Changes to a helical minibinder against a Halorussus DUF7344 protein

The starting design was a 71-residue minibinder directed at a DUF7344 domain-containing protein from Halorussus. All structures and binding effects here were inferred by computation, and none was observed in an experiment.

Target sequence: MSDDDFPEDKGELRGVVENDSSIVDRSPSVTADLNTVFSLLSNEHCRYLLYYLVTKEGEVAEIDDAVKGVSKYKAAGEETDKQVNREKVRIELHHSLLPKLRDAEVIDYDQRHGTIRFTGDSALVEWVDHAQHEEVE

Starting binder sequence: SKSAEELLKELEELIKEMSPEGSPIFRILFSFLKKSLKAAEEKGDEEEIRKLREAIEKVIEKAKKEIEAEQ

Backbone model:
């Protein structure tokens, strides 16, 4: 690892501070990437929200439009004789899905203005696109 | 030890044991890893093949835990 001849280059961190061992252990790894994918893509409705948000990459999305987008994916994934209740979807976004994505730092969520901005990196976008092809096509 | 292809086949069999609710993430991972392995093999990229073997092993470990939790 030549570029990690970091002599703690953060060494000017003055003592960091305390890099306890867990900080060192948090270096990127294959397992860490998979844990993120599992956390975000294991939940069906979370996948639907991500499918919608990736279509808005680079733009601000309205929460009302995200509700419609998730509702369309739910309708496509379930039989049509069960009507999708958009108000239940809205409640789930506010109480579960948006907080989960914000806590994972893949969106900026402005509850006062009812807007969302996708901030996930290109690797996550690639995973979401792949998941959509597998699940919807 | 098992090849990446043997590990993918093991993962495919594990996915068949899962509930419809538990399996989608594993099917997504399986198809991605399968395509990635095929591409790495066509290029002769032995380092990528080794990384993929390790990734498949970890997905298998998670799949076994999922099956155990469903019981």
């Amino acid at each position: 690892m030549s570029d990690d001849d970091f002599p703690e280059d953060k060494g000017e961190l003055r003592g960091v501070v305390e890099n306890d061992s867990s900080i060192v252990d948090r270096s990127p790894s294959v397992t860490a990437d998979l844990n993120t994918v599992f956390s975000l893509l294991s939940n069906e409705h979370c996948r639907y929200l991500l499918y919608y948000l990736v279509t808005k990459e680079g733009e601000v999305a309205e929460i009302d439009d995200a509700v419609k987008g998730v509702s369309k994916y739910k309708a496509a994934g379930e039989e049509t004789d069960k009507q999708v209740n958009r108000e239940k979807v809205r409640i789930e976004l506010h109480h579960s899905l948006l907080p989960k994505l914000r806590d994972a730092e893949v969106i900026d969520y402005d509850q006062r203005h009812g807007t969302i901005r996708f901030t996930g990196d290109s690797a996550l976008v690639e995973w979401v696109d792949h998941a959509q092809h597998e699940e919807v096509e | 030890s098992k090849s990446a292809e043997e590990l993918l086949k093991e993962l495919e069999e594990l996915i068949k044991e899962m509930s419809p609710e538990g399996s989608p993430i594993f099917r997504i991972l399986f198809s991605f890893l399968k395509k990635s392995l095929k591409a790495a093999e066509e290029k002769g990229d032995e380092e990528e093949i080794r990384k993929l073997r390790e990734a498949i092993e970890k997905v298998i470990e998670k799949a076994k835990k999922e099956i155990e939790a469903e019981q």

The binder sat mainly on its second helix. Its Ile25, Phe26 and Leu29 gathered around target Phe38, while Ile28 and Phe32 lay against the target helix bearing Trp127, His130 and Ala131. Binder Ser31 hydrogen-bonded to target His130 and Glu134. From the third helix, Lys58, Val59 and Lys62 rested along target Thr31, Leu34 and Phe38. A script chose the changes, applying each trial to the running best, which at first was this design.

Trial 1 changed Ser36 to His, and against the target this form was predicted to perform better than the running best. The serine, in the second helix, had made no lasting contact, whereas the longer histidine hydrogen-bonded to target Glu126. Binder Phe32 also settled against Glu126, although Ser31 lost its bond to target Glu134. Reaching the carboxylate with a donor probably helped, and His36 was carried forward.

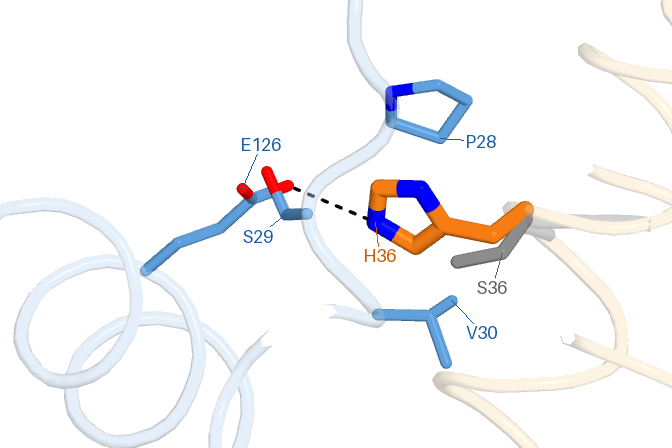
Ser36 to His near target Val30 and Glu126, with the old binder laid onto the new pose; in the close-ups the old side chain is gray, the new one orange and target residues blue. The close-ups each come from a single predicted structure, whose polar contacts are dashed; the text goes by what most predictions agree on, which may be fewer bonds.

Trial 2 substituted Ile28 to Leu, and its predicted standing was far below the running best. Isoleucine had rested on target Ala131. Leucine kept that contact and added target Leu41, His130 and Glu134, so the contacts alone did not explain the loss. Moving the branch point outward may have put bulk where it fitted poorly.

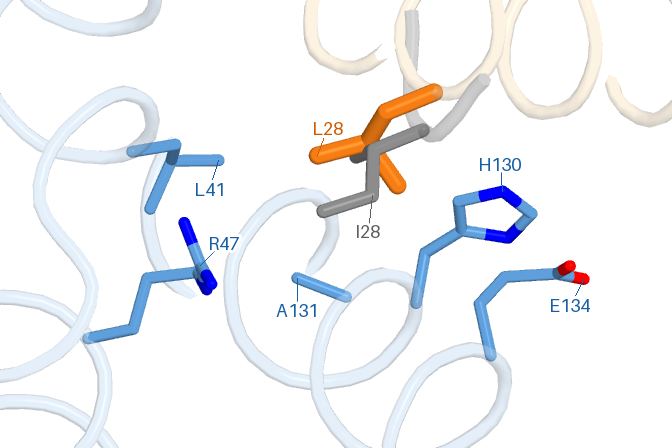
Ile28 to Leu beside target Leu41, His130, Ala131 and Glu134.

In trial 3, once Leu29 to Trp was in the sequence, predicted affinity was much lower. Both side chains lay against target Phe38 and Trp127. With tryptophan, binder Leu33 gained Trp127, but Ile25 left target Phe38 and Ser42, and His36 lost its bond to target Glu126. The indole was probably too large to fit without displacing its neighbors.

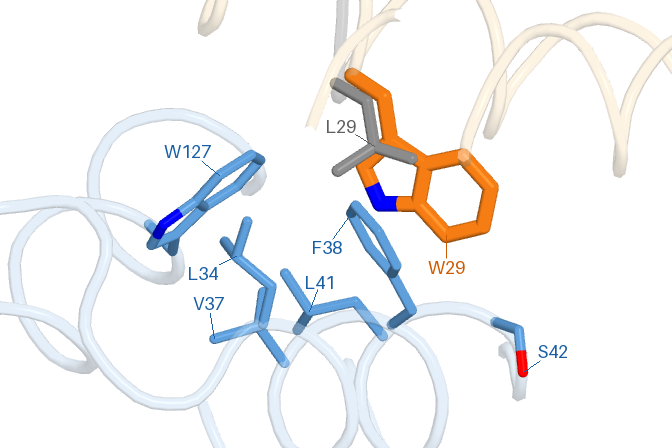
Leu29 to Trp among target Val37, Phe38 and Trp127.

Trial 4 put Ser31 to Gln on the binder, and predicted binding went sharply down against the running best. Glutamine still touched target Glu134 but lacked the serine's hydrogen bond to target His130. A short hydroxyl seemed to suit this spacing better than a longer, flexible amide.

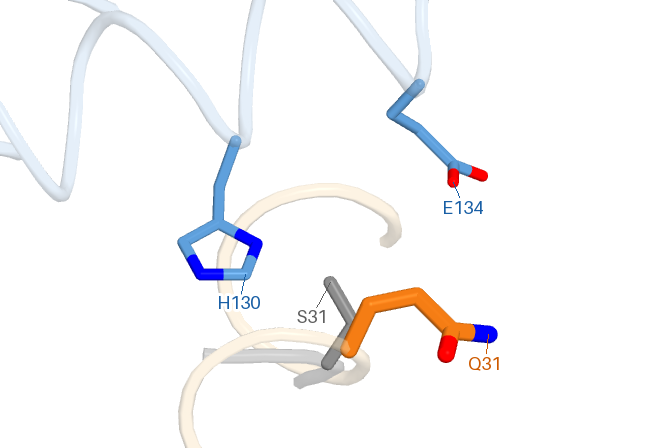
Ser31 to Gln beside target His130 and Glu134.

Trial 5 combined Phe32 to Leu with Glu48 to Asp, a form predicted to perform far worse than the running best. Leucine kept target Trp127 and His130, but the contact with Glu126 and the backbone-mediated hydrogen bond to His130 went. Binder residue 48, in the third helix, only grazed the target loop around Val30 in either form, and Ser31 regained its bond to target Glu134. Losing the broad aromatic face was a plausible cause, but the changes were not separated.

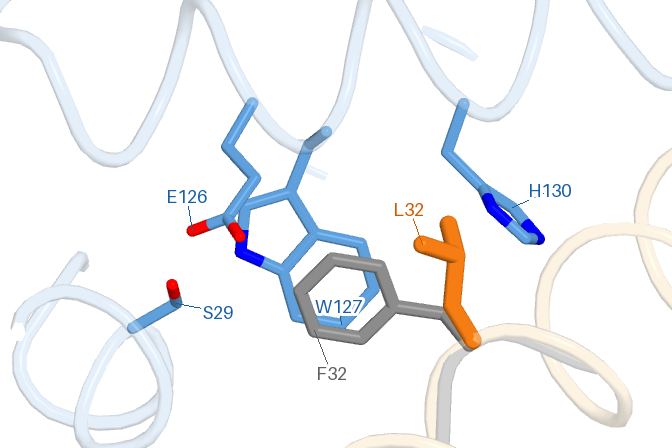
Phe32 to Leu beside target Glu126, Trp127 and His130.

Trial 6 paired Ile28 to Val with Ser31 to Arg, and the pair fell far short of the running best in the prediction. Isoleucine had covered target Ala131, and serine had bonded to target His130. The variant could not be placed reliably on the target, so there were no new contacts to interpret and no way to divide the blame.

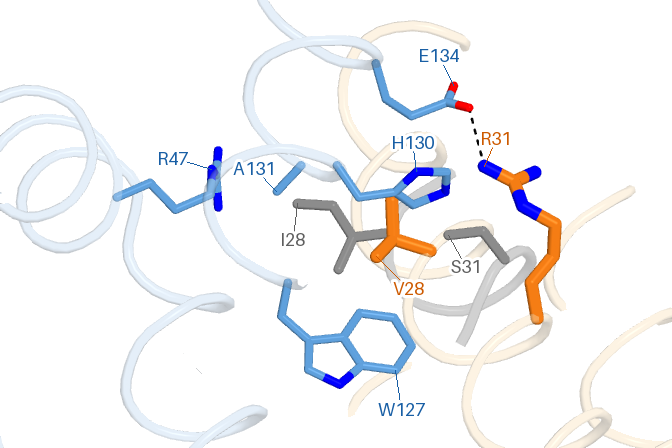
Ile28 to Val and Ser31 to Arg near target His130, Ala131 and Glu134.

With Pro24 to Met in the sequence in trial 7, predicted affinity was higher. Proline, early in the second helix, had only brushed target Arg47. Methionine lay against both Arg47 and target Glu135, and binder Ser31 recovered its bond to target Glu134. The flexible nonpolar chain probably covered the aliphatic stems of those charged residues. Met24 joined His36 in the running best.

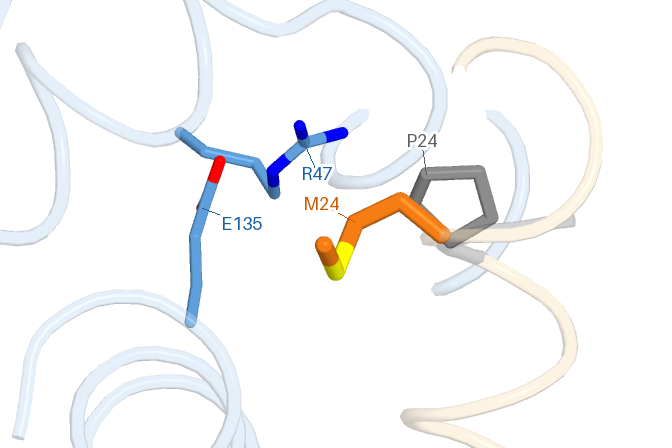
Pro24 to Met beside target Arg47 and Glu135.

Trial 8 placed Phe26 to Pro on the binder, and computed binding dropped steeply. Proline still touched target Phe38, but the binder shifted. Its Ile25 lost Phe38, and its Ile28 moved from target Ala131 to His130 and Glu134, giving up a backbone hydrogen bond to His130. Proline has neither an aromatic ring nor an amide hydrogen, so it may have both weakened the packing and distorted the helix.

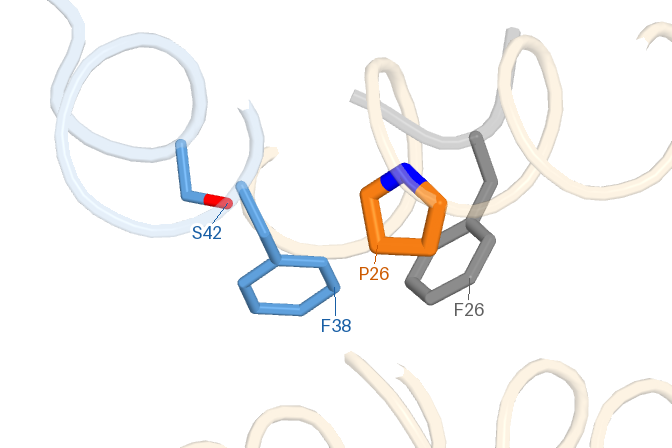
Phe26 to Pro near target Phe38 and Ser42.

Trial 9 changed Lys51 to Leu and Leu52 to Ile in the third helix, and this form was predicted to perform better than the running best. Lysine had held no regular contact, and leucine only skimmed target Ser29 and Thr31. Residue 52 met target Val30 before and after.

The larger differences lay nearby. Binder Glu48 now lay against target Ser29 and hydrogen-bonded to the Val30 backbone, and binder Ala55 met target Thr31, while Ile28 lost its backbone bond to target His130. The pair may have let the target loop settle against the helix, though neither change could be credited alone. Both were carried forward.

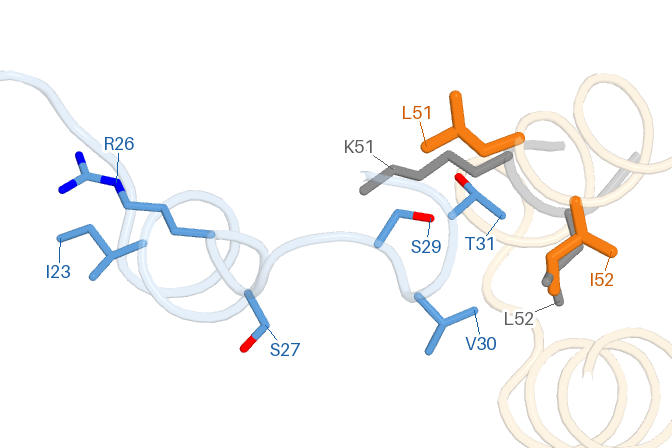
Lys51 to Leu and Leu52 to Ile along target Ser29, Val30 and Thr31.

Trial 10 made the single substitution Ser31 to Arg, which was predicted to underperform the running best. Serine had hydrogen-bonded to target His130 and Glu134, whereas arginine formed a salt bridge with Glu134 alone. As with glutamine, a longer side chain gave up His130, and the charge pairing apparently did not compensate.

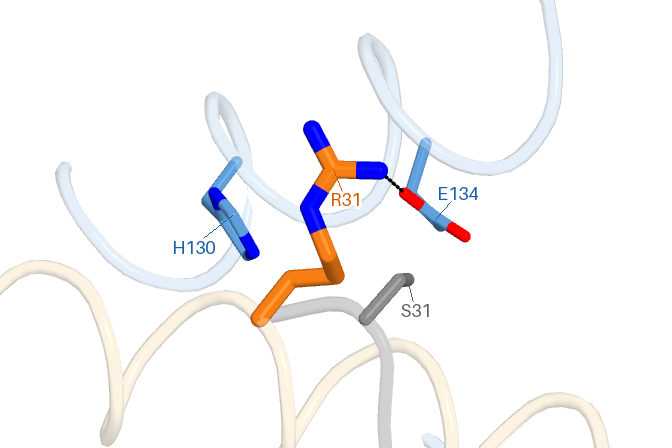
Ser31 to Arg beside target His130 and Glu134.

Once Phe32 to Met and Ala55 to Asn were in the sequence in trial 11, predicted affinity was lower. Methionine retained target Glu126, Trp127 and His130 but missed Val30, which phenylalanine had by now reached. Asparagine touched target Leu34, where alanine had touched Thr31. Binder His36 and Glu48 also lost their hydrogen bonds to the target. Either change could have loosened the hold on the loop.

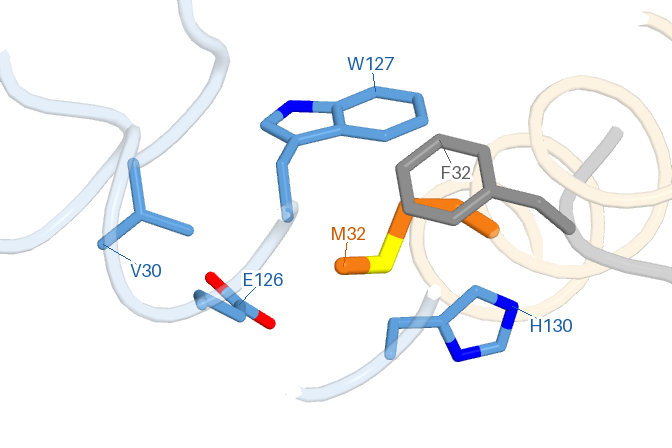
Phe32 to Met among target Val30, Glu126, Trp127 and His130.

Trial 12 returned His36 to Ser on the binder, and predicted binding was down against the running best. Histidine had lain on target Val30 and bonded to Glu126, while serine only grazed target Pro28 and Val30. The binder shifted, its Phe32 left Val30 and Glu126, and its Glu48 lost the bond to target Ser29. This supported a role for histidine in linking the target's loop and helix.

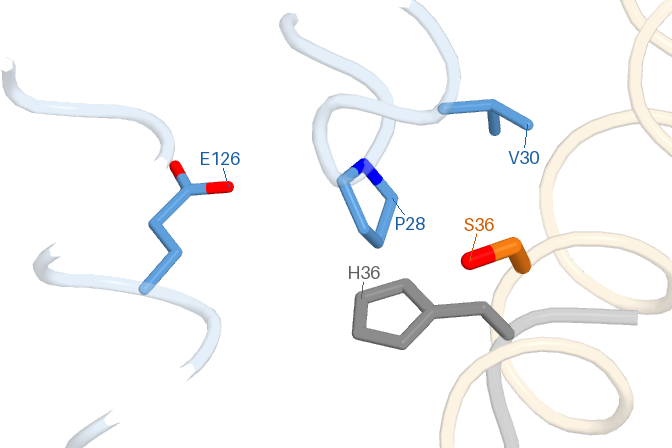
His36 to Ser near target Pro28, Val30 and Glu126.

Trial 13 changed Ile25 to Leu, a form predicted to perform on a par with the running best. Leucine kept target Leu41 and Ser42 but not Phe38. Binder Val59 picked up Phe38 as Phe26 left it, and Ile52 left target Val30. The site seemed to tolerate a similarly sized aliphatic side chain, and Ile25 stayed.

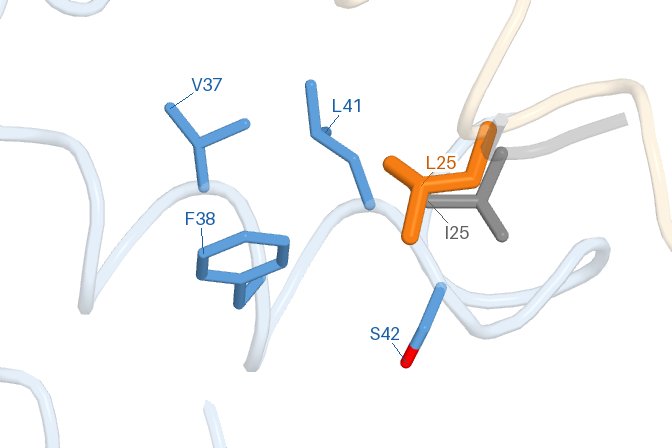
Ile25 to Leu beside target Phe38, Leu41 and Ser42.

Trial 14 substituted Ile25 to Pro, and its computed standing was below the running best. Proline kept target Ser42 but lost both Phe38 and Leu41. Farther off, binder Glu48 left target Ser29 and Phe32 left target Val30. The compact ring probably covered too little of the hydrophobic patch, and it may also have constrained the backbone.

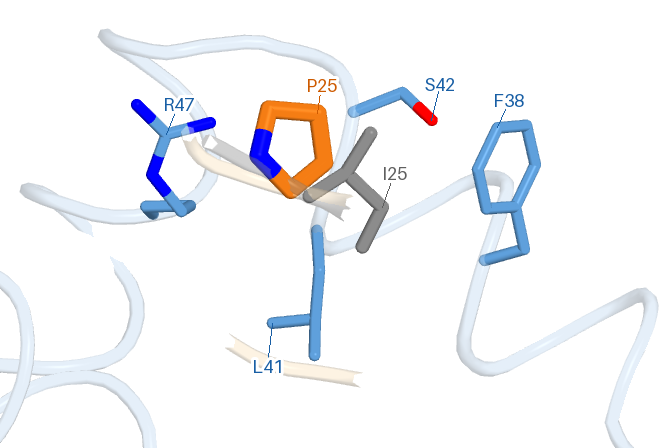
Ile25 to Pro near target Phe38, Leu41 and Ser42.

In trial 15, with Leu51 to Tyr in the sequence, expected affinity was lower. Where leucine had only skimmed the loop, tyrosine pressed on target Asp25, Ser27 and Thr31. The binder shifted, however, and its Phe32 lost target Val30 while its Glu48 lost the bond to that residue's backbone. The ring seemed to gain its contacts at the expense of more useful ones.

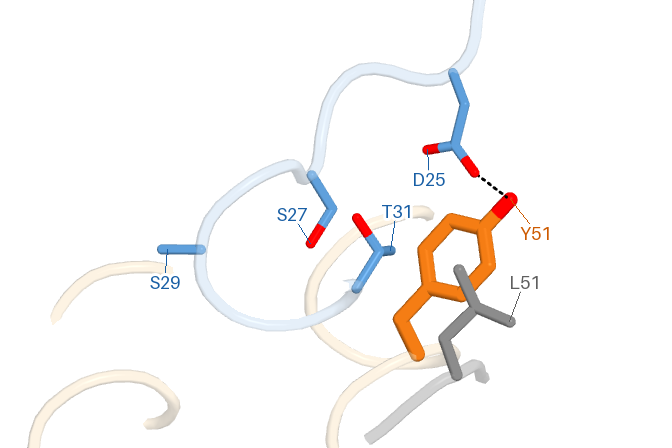
Leu51 to Tyr among target Asp25, Ser27, Ser29 and Thr31.

Trial 16 put Glu48 to Lys on the binder, and modelled binding went down. Glutamate had hydrogen-bonded to target Ser29 and the Val30 backbone, but lysine found no lasting partner. Binder Phe32 and Ala55 also came off the loop. A carboxylate can accept bonds from hydroxyls and backbone amides and lysine's ammonium cannot, which likely explained the loss.

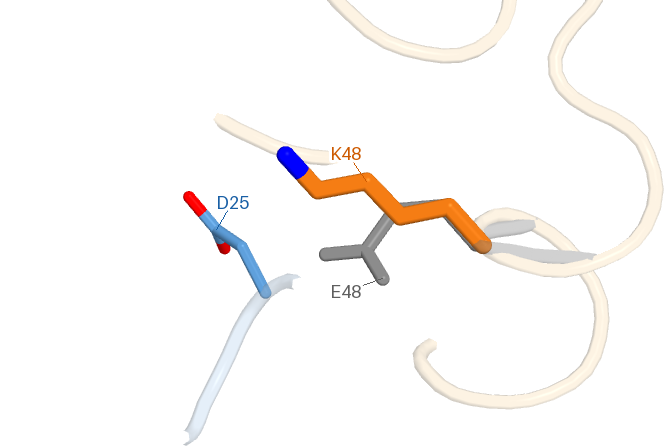
Glu48 to Lys near target Asp25, with the old binder laid onto the new pose.

Trial 17 changed His36 to Tyr, and this form was predicted to perform worse than the running best. Tyrosine hydrogen-bonded to target Ser27 and lay on Ser29 and Val30, but histidine's bond to target Glu126 was gone. Binder Glu48 lost Ser29, and Phe32 lost Val30. Neither serine nor tyrosine had bonded to Glu126, which suggested that this link mattered.

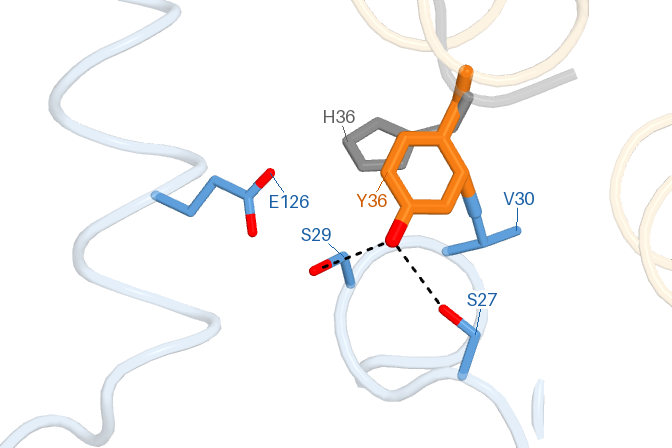
His36 to Tyr among target Ser27, Ser29, Val30 and Glu126.

Trial 18 combined Ile25 to Tyr with Glu48 to Trp, and the pair was predicted to underperform the running best. Tyrosine kept isoleucine's contacts with target Phe38, Leu41 and Ser42. Tryptophan lay on target Arg26, without glutamate's bonds to Ser29 and Val30. The binder shifted, and its Met24, Phe26 and Ala55 lost target Arg47, Phe38 and Thr31, respectively. The missing loop bonds echoed the lysine result, but the tyrosine's share was unknown.

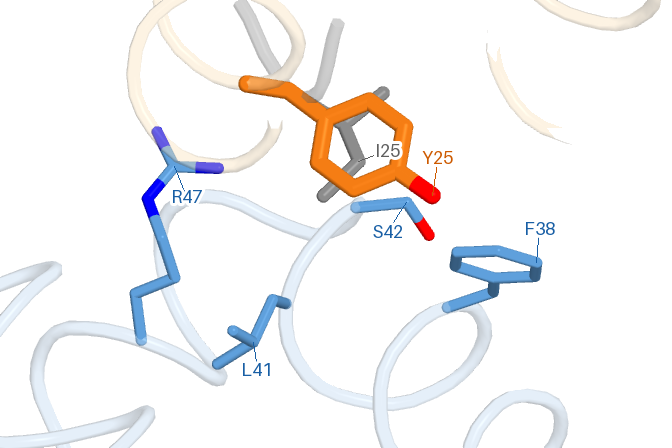
Ile25 to Tyr near target Phe38, Leu41, Ser42 and Arg47.

The best design overall came from trial 9 and carried Pro24 to Met, Ser36 to His, Lys51 to Leu and Leu52 to Ile. It was predicted to bind far better than the start, with a confidently modelled interface.

Final binder sequence: SKSAEELLKELEELIKEMSPEGSMIFRILFSFLKKHLKAAEEKGDEEEIRLIREAIEKVIEKAKKEIEAEQ

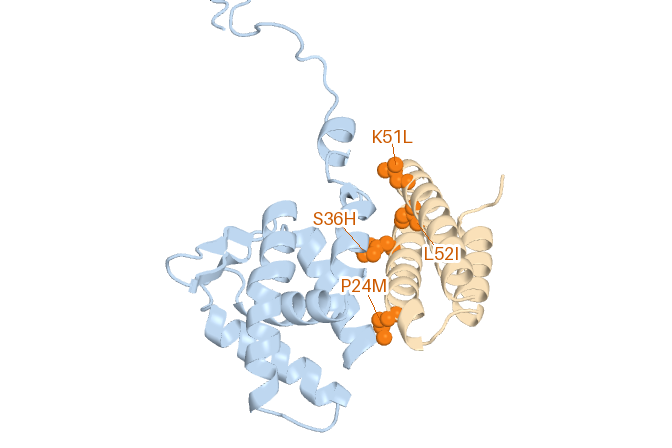
The whole final complex, with the target pale blue, the binder pale orange and the side chains that differ from the start as orange spheres.

For this target, the predictions favored a closely fitted hydrophobic face on the binder's second helix. Position 25 took isoleucine or leucine against target Leu41 and Ser42, Phe26 and Leu29 covered target Phe38, and Ile28 sat on target Ala131. Binder Phe32 spanned target Val30, Trp127 and His130, though its replacements were tested only alongside other changes. Met24 extended this face to target Arg47 and Glu135.

Around that face, the predictions favored polar groups of suitable reach: a short hydroxyl at binder position 31 for target His130 and Glu134, histidine at 36 for target Glu126, and a carboxylate at 48 for the target's Ser29–Val30 loop. Leu51 and Ile52 were favored as a pair beside that loop. The changes to avoid were proline at binder position 25 or 26, leucine at 28, bulky rings at 29 or 51, long side chains at 31, serine or tyrosine at 36, and lysine at 48. Added contacts were a poor guide whenever they displaced those already holding the interface.